Minibinder variants against MazF

The target was the transcriptional modulator of MazE/toxin, MazF.

Target sequence: MEQFVKGDVLVVPFPFSDLSGTKRRPVFVAAVLNGDDLILCQITSRNRNDNYSVPLSDSDFVEGAIKVESFIRPNRIFTAEKSIILYRIGKVNPVKAGEVEEVLVRIFKVVA

Starting binder: PTRRERVVADFLQMLMAGDEDLPVRDEELIANQLADFVLQIPGVTEKDMRDAAKVAADAHARGEDSVTVTVKGKSATIPLRAQ

The predicted pose of the binder on its target:
């Protein structure tokens, strides 16, 4: 059962910054690509007080739950193969997923 | 899953979402220690668990090898590193 959809919240192994190992981290599915790739955004319980972070709480889930008030970080986006996914926490409602999408669009449309 | 397994899983979720710059290492060790501690205490709430996890994570971020956690007036010393 490797059928993931936009709005899923998953757990992945994520490397430490010093590359000494990995730890489990929650991630948000921003897009499901053809083949085996997912576009993911990091999730954190730390409030970064930036223009990008999207609040994520238990009430935003239509399935599953999150145990600590968190933030989706659309500016911490990455690609990973679905084979690395450890398990699925749940899925957020379409309004919350749309909020993340709006931030992503804003990031990509910034005049450089 | 058993009650202990659910409590361990809750602590793991609380610990794994932490600060990306100062990630908690050994979260399985810490989660099991916290679970064993709180399971001995009647009336522990999810807020109590979140508060305890935060104390452990903050001490870990300071580079400490252990921390004392207090829940409902009871205390335990939680190792923050595998020995």
């Amino acid at each position: 059962m490797e059928q993931f959809v936009k709005g899923d919240v998953l757990v992945v192994p994520f490397p430490f910054s010093d590359l000494s190992g990995t730890k489990r981290r929650p991630v948000f599915v921003a897009a499901v690509l053809n083949g085996d790739d997912l576009i993911l955004c990091q999730i954190t319980s730390r409030n970064r007080n930036d223009n990008y972070s999207v609040p994520l709480s238990d009430s935003d889930f239509v399935e599953g739950a999150i145990k600590v008030e968190s933030f989706i970080r659309p500016n911490r986006i990455f690609t990973a193969e679905k084979s690395i996914i450890l398990y699925r926490i749940g899925k957020v409602n379409p309004v919350k997923a749309g909020e993340v999408e709006e931030v992503l669009v804003r990031i990509f449309k910034v005049v450089a | 899953p058993t009650r202990r397994e659910r409590v361990v899983a809750d602590f793991l979720q609380m610990l794994m979402a932490g600060d990306e710059d100062l990630p908690v290492r050994d979260e399985e060790l810490i989660a099991n220690q916290l679970a064993d501690f709180v399971l001995q205490i009647p009336g522990v709430t999810e807020k109590d668990m979140r508060d305890a996890a935060k104390v452990a994570a903050d001490a870990h971020a300071r580079g400490e090898d252990s921390v004392t956690v207090t829940v409902k007036g009871k205390s335990a010393t939680i190792p923050l590193r595998a020995q």

All structures and binding effects here are model predictions, and experiments might show something different.

1. In simulations of the complex, the Met16 to Glu variant was predicted to bind less favorably than the starting design, which remained the running best. The mutation put a negative charge in place of a hydrophobic side chain in the binder's first helix. Neither design could be placed reliably on the target, so no contacts could explain the difference.

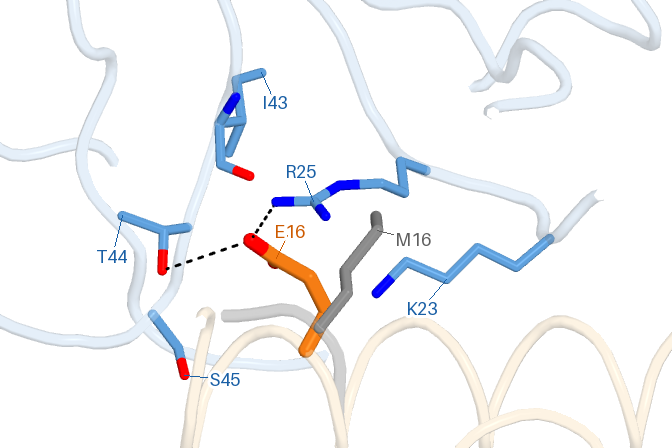
Met16 to Glu, with the earlier binder overlaid on the new pose, the old side chain in gray, the new one in orange, and target Lys23, Arg25, Ile43, Thr44 and Ser45 in blue. Only one of the repeated predictions is pictured each time, with dashes for its possible hydrogen bonds; the text counts only contacts that most of the models share.

2. When Leu12 to Glu and Ala17 to Leu were introduced together, the predicted verdict was a large improvement in binding. The binder, previously without a reliable placement, now had a defined one. From its first helix, Glu12 formed a salt bridge with target Arg24, while Leu17 packed against target Pro26, Ile66 and Val68 and hydrogen-bonded through its backbone to target Ser45. Leucine probably covered this hydrophobic patch better than the small alanine could, and glutamate complemented the arginine's charge, but their contributions were not separated. Both mutations were carried forward in the new running best.

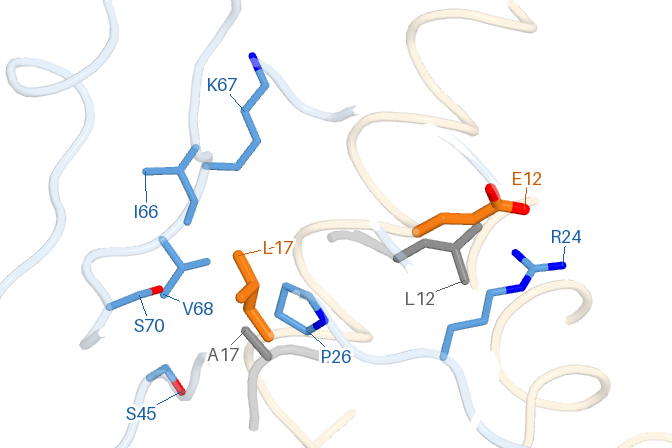
Leu12 to Glu and Ala17 to Leu, with target residues including Arg24, Pro26, Ser45, Ile66 and Val68.

3. Against the running best, Pro23 to Val with Glu27 to Arg likely lost on predicted binding by a wide margin. In the loop after the binder's first helix, Pro23 had rested on target Phe16, whereas valine only grazed target Thr22 and Lys23. In the second helix, Glu27 had paired with target Arg24, and arginine set a like charge there instead. The binder's Glu12 salt bridge and its backbone hydrogen bonds to target Lys23 and Arg25 also disappeared. Lost packing and repulsion were both plausible causes, and neither mutation was kept.

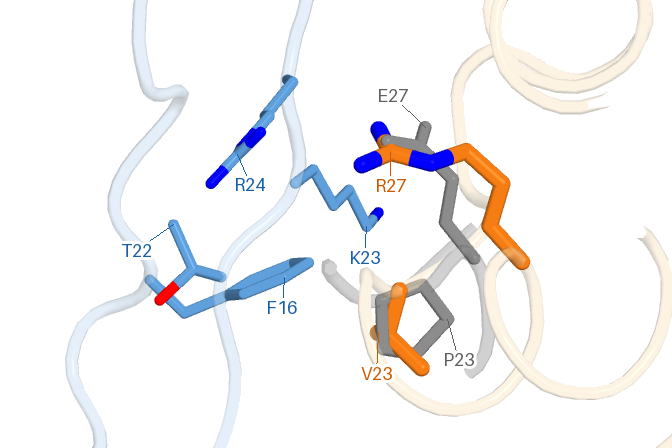
Pro23 to Val and Glu27 to Arg, with target Phe16, Thr22, Lys23 and Arg24.

4. The Leu17 to Met mutation reduced predicted affinity and was dropped. Methionine met the same target residues as leucine, Pro26, Ile66 and Val68, and kept the backbone bond to target Ser45. Elsewhere the binder gained hydrogen bonds from Gln13 and Asp19, but lost the Glu12 salt bridge and the backbone bonds from Met16 and Glu20. The branched, less flexible leucine may have seated the helix better on this patch.

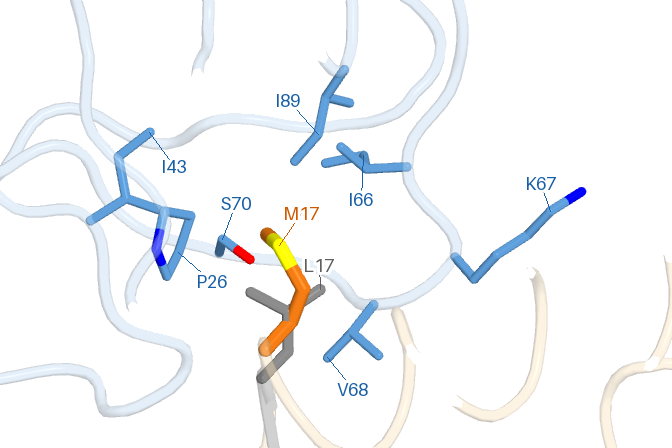
Leu17 to Met, with target residues including Pro26, Ile43, Ile66 and Val68.

5. In simulations, the Val24 to Lys variant was predicted to bind far less favorably than the running best, and it was discarded. At the start of the binder's second helix, Val24 had shared a backbone-to-backbone hydrogen bond with target Thr22 and packed against target Arg24. With lysine, the binder had no dependable placement. A positive side chain beside that arginine probably made the close approach unfavorable.

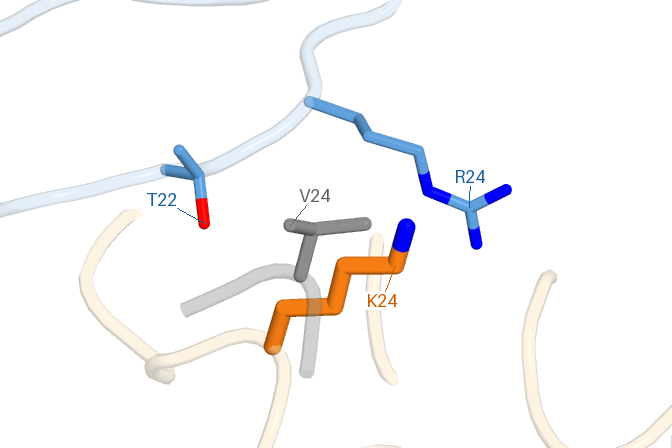
Val24 to Lys, with target Thr22 and Arg24.

6. When Glu27 to Met was introduced, the computed verdict was essentially no change in binding, and the running best kept its glutamate. Methionine only brushed target Arg24, which lost its salt bridges to both Glu27 and Glu12 of the binder. New contacts, including binder Glu20 against target Thr44 and binder Arg50 against target Val68, may have compensated. A negative charge at position 27 therefore appeared dispensable.

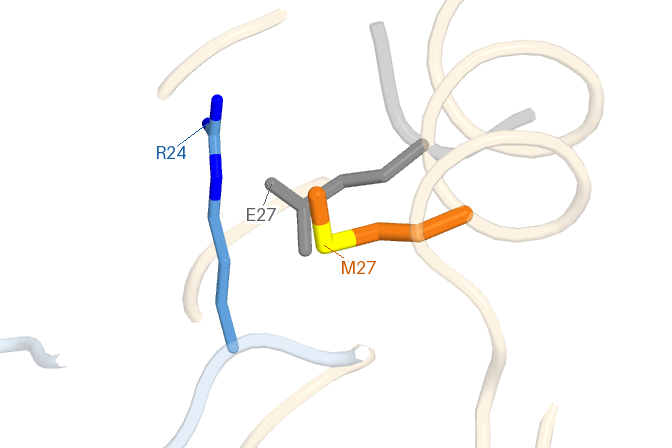
Glu27 to Met, with target Arg24.

7. Against the running best, Arg50 to Met likely lost heavily on predicted binding and was not kept. Arg50, in the binder's third helix, had made only glancing contact with target Lys67, yet the methionine variant could not be placed with confidence. So slight a contact did not explain so large an effect.

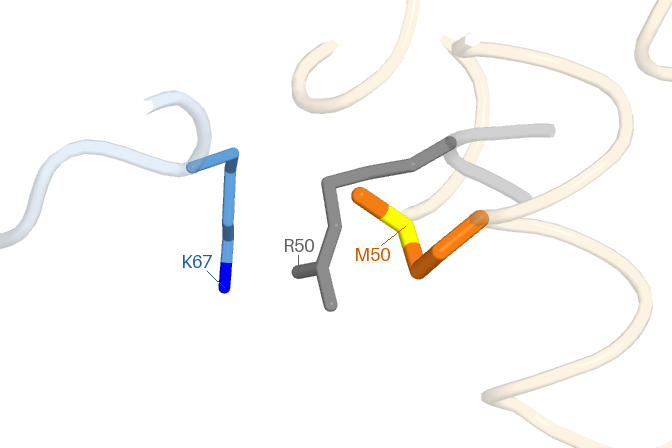
Arg50 to Met, with target Lys67.

8. The Leu17 to Glu and Glu46 to Pro mutations together greatly reduced predicted affinity, and both were dropped. Binder Glu17 hydrogen-bonded to the backbone of target Lys67 and Val68, but gave up leucine's packing on target Pro26 and brought a charge to a hydrophobic patch. In the third helix, Glu46 had formed a salt bridge with target Lys67, while proline made no lasting contact and could have strained the helix. Either mutation might have been responsible.

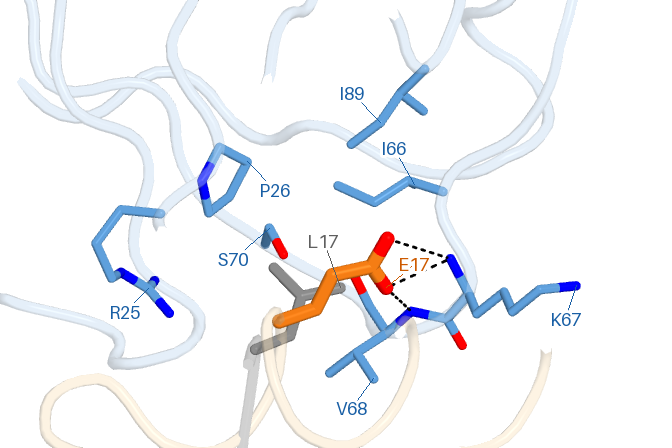
Leu17 to Glu, with target residues including Pro26, Ile66, Lys67 and Val68.

9. In the simulated complex, the Asp10 to Arg variant was predicted to bind less favorably than the running best, and it was set aside. Asp10, in the binder's first helix, had formed a salt bridge with target Lys67. Arginine lay against that lysine but could not complement its charge, which probably contributed to the loss. Binder Gln13 and Met14 also stopped packing against the lysine, and the Glu12 salt bridge broke, although Leu17 gained contacts with target Ile43 and Thr44.

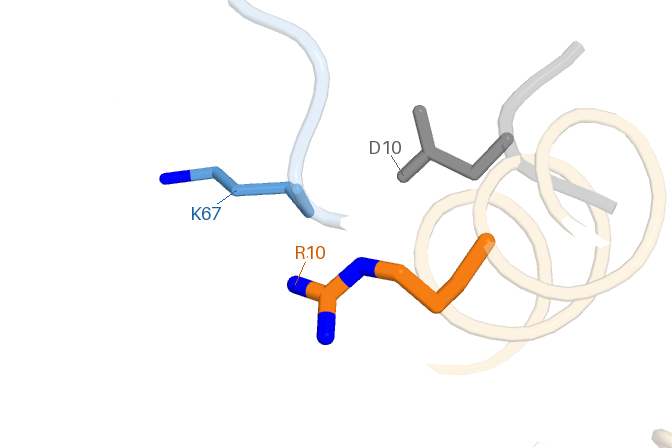
Asp10 to Arg, with target Lys67.

10. When Leu22 to Phe and Glu27 to Gly were introduced, the predicted verdict was severe impairment, and neither was retained. Like leucine, the phenylalanine in the binder's loop only skimmed target Phe16, Thr22 and Lys23. Glycine made no persistent contact, and target Arg24 lost its salt bridges to binder positions 12 and 27. Glu27 to Met had shed the same bridges without a net cost, so the bulkier ring or glycine's tendency to loosen a helix seemed a likelier cause.

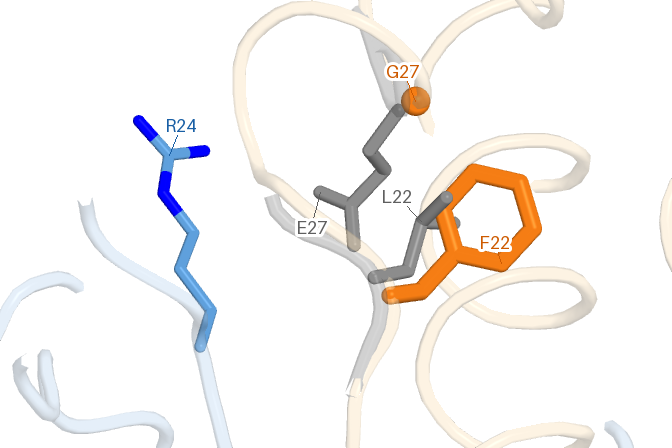
Leu22 to Phe and Glu27 to Gly, with target Arg24.

11. Against the running best, Arg50 to Ser was predicted to lose by a large margin and was rejected. The binder adopted a different pose, with serine lightly touching target Thr22, whereas arginine had been near target Lys67. Together with the methionine result, this suggested that Arg50 helped maintain the binder's shape or orientation, though its contacts did not show how.

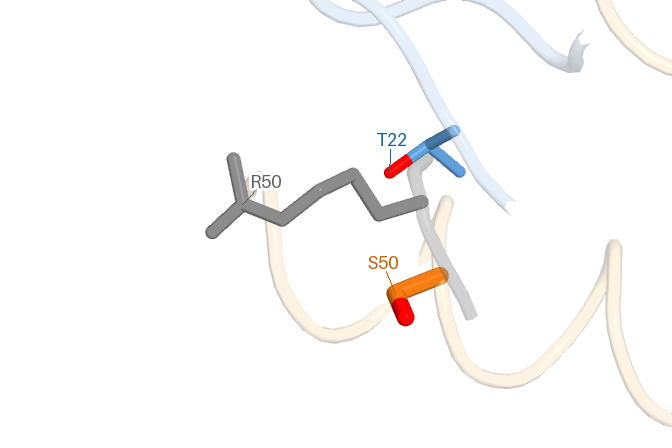
Arg50 to Ser, with the earlier binder overlaid on the new pose and target Thr22 drawn.

12. The Asp21 to Ala mutation lowered modelled affinity, so aspartate stayed. In the binder's loop, Asp21 had formed a salt bridge with target Lys23. Alanine packed against target Lys23 and Arg25 but offered no countercharge. Neighboring binder Glu20 lost its contacts with those two residues, and the Glu12 salt bridge went as well. An acidic side chain seemed better suited to this basic strand.

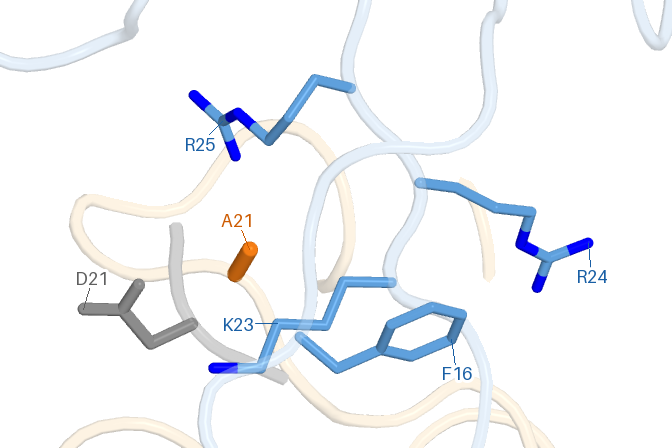
Asp21 to Ala, with target Phe16, Lys23, Arg24 and Arg25.

13. In simulations, the Glu12 to Asn variant was predicted to bind less favorably than the running best, and it was not carried forward. Shorter and uncharged, asparagine scarcely reached target Arg24, glutamate's salt-bridge partner. The backbone hydrogen bonds from binder Met16 and Glu20 to target Arg25 and Lys23 were also lost. This supported a contribution from Glu12 itself, perhaps in holding the first helix against the target strand.

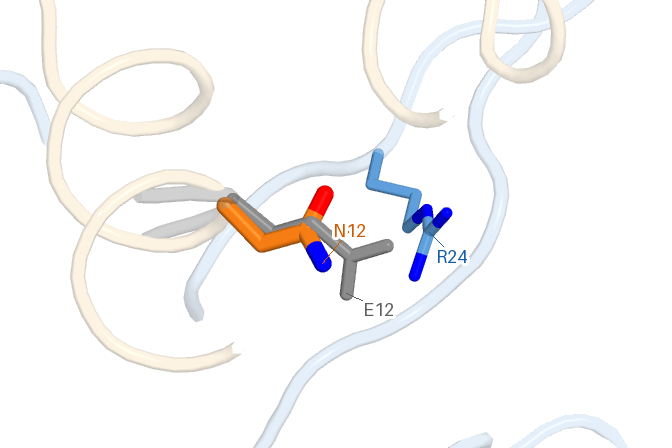
Glu12 to Asn, with target Arg24.

14. With Asp19 to Glu and Arg50 to Trp introduced together, the computed verdict was a large impairment, and the running best stood. Both original residues had made only marginal contact, whereas Glu19 in the loop packed against target Arg46 and Trp50 against target Val68. However, the backbone bonds from binder Met16 and Glu20 disappeared. The result matched the other replacements of Arg50, although a cost from Glu19 could not be excluded.

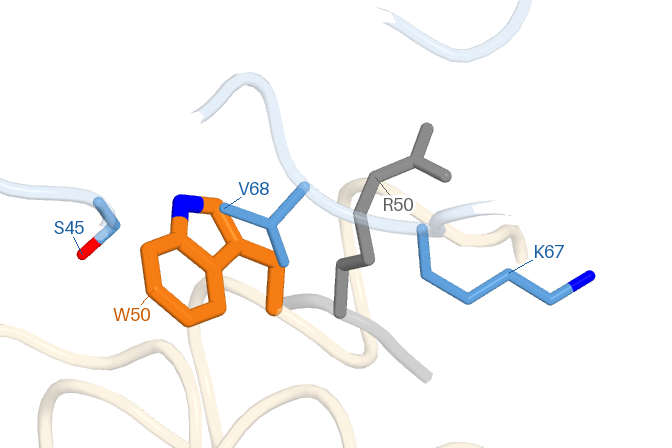
Arg50 to Trp, with target Ser45, Lys67 and Val68.

15. Against the running best, Leu22 to Val with Pro23 to Leu likely lost badly on predicted binding, and both were dropped. Binder position 22 remained at the fringe of the interface, while Leu23 lay against target Gly21 in place of proline's contact with target Phe16. Proline may have both stiffened the loop and fitted against the aromatic ring, but the paired mutations left its role uncertain.

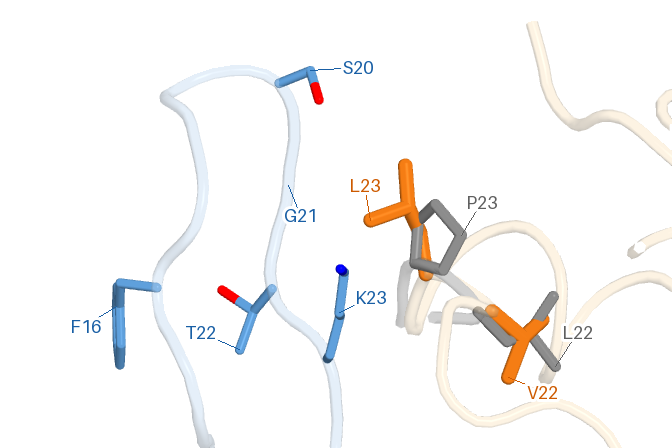
Leu22 to Val and Pro23 to Leu, with target Phe16, Ser20, Gly21, Thr22 and Lys23.

16. The Leu22 to Phe mutation on its own sharply reduced predicted affinity and was discarded. The pose shifted, leaving phenylalanine just touching target Arg46 instead of leucine's light contacts with target Phe16, Thr22 and Lys23. The binder gained bonds to target Thr44, Ser45 and Arg46, but lost those from Glu20 and Asp21 to target Lys23 and from Val24 to target Thr22. Leucine probably helped shape the loop, and its replacement could have sufficed for the loss in variant 10.

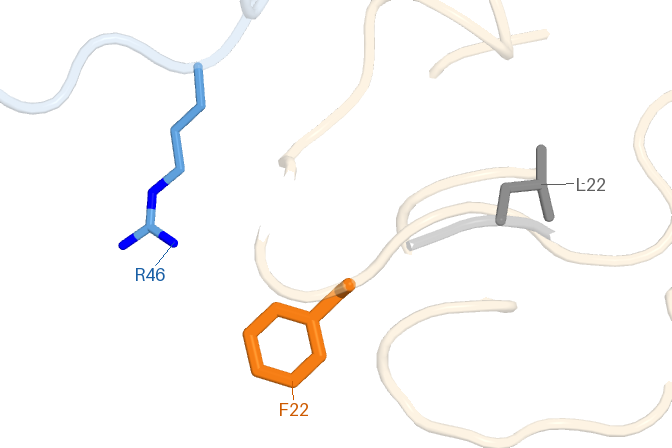
Leu22 to Phe, with the earlier binder overlaid on the new pose and target Arg46 drawn.

17. In simulations of the complex, the Gly18 to Phe variant was predicted to bind more favorably than the running best, which it replaced. At the end of the binder's first helix, glycine had hardly touched target Ser45, whereas phenylalanine packed against target Val68. Binder Gln13 and Arg50 also gained hydrogen bonds to the backbone of target Ala65 and Lys67, respectively. The ring probably extended the hydrophobic contact made by neighboring Leu17.

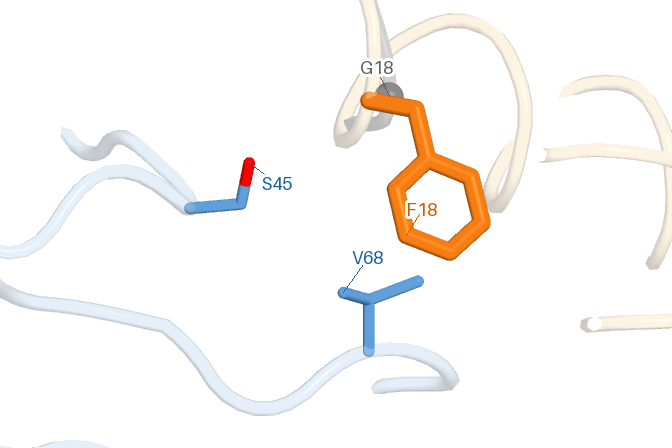
Gly18 to Phe, with target Ser45 and Val68.

The best design overall was variant 17, which carried Leu12 to Glu, Ala17 to Leu and Gly18 to Phe. It had a confidently modelled interface and was predicted to bind far better than the starting design.

Final binder: PTRRERVVADFEQMLMLFDEDLPVRDEELIANQLADFVLQIPGVTEKDMRDAAKVAADAHARGEDSVTVTVKGKSATIPLRAQ

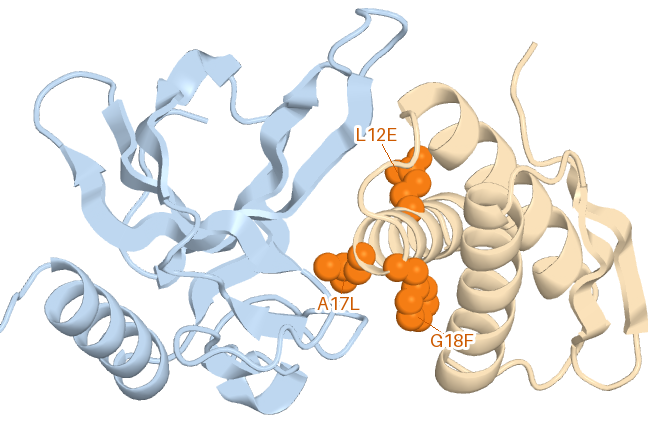
The whole final complex, with the target in pale blue, the binder in pale orange, and the changed side chains Glu12, Leu17 and Phe18 as orange spheres.

The predictions favored a first helix that laid hydrophobic side chains on the target: Leu17 on target Pro26, Ile66 and Val68, Phe18 and Met14 on target Val68, and Met16 on target Val11 and Arg24 to Pro26. Around these, they favored acidic binder residues facing the target's positive charges, with Asp10 at Lys67, Glu12 at Arg24 and Asp21 at Lys23. Binder Glu20 also paired with target Arg46 and Arg48, Glu28 with target Arg24, and Glu46 with target Lys67, though none was tested alone. Binder position 27 accepted either glutamate or methionine.

The predictions also favored keeping binder Leu22, Pro23 and Val24 beside target Phe16 and the Thr22 to Arg24 strand, and retaining binder Arg50 despite its modest contact. They disfavored a positive charge at binder positions 10 and 24, glutamate at 16, methionine at 17, loss of the acid at 12 or 21, and phenylalanine at 22. Glutamate at 17, arginine or glycine at 27, proline at 46 and replacements of Pro23 appeared only in losing pairs, so the case against each was less certain.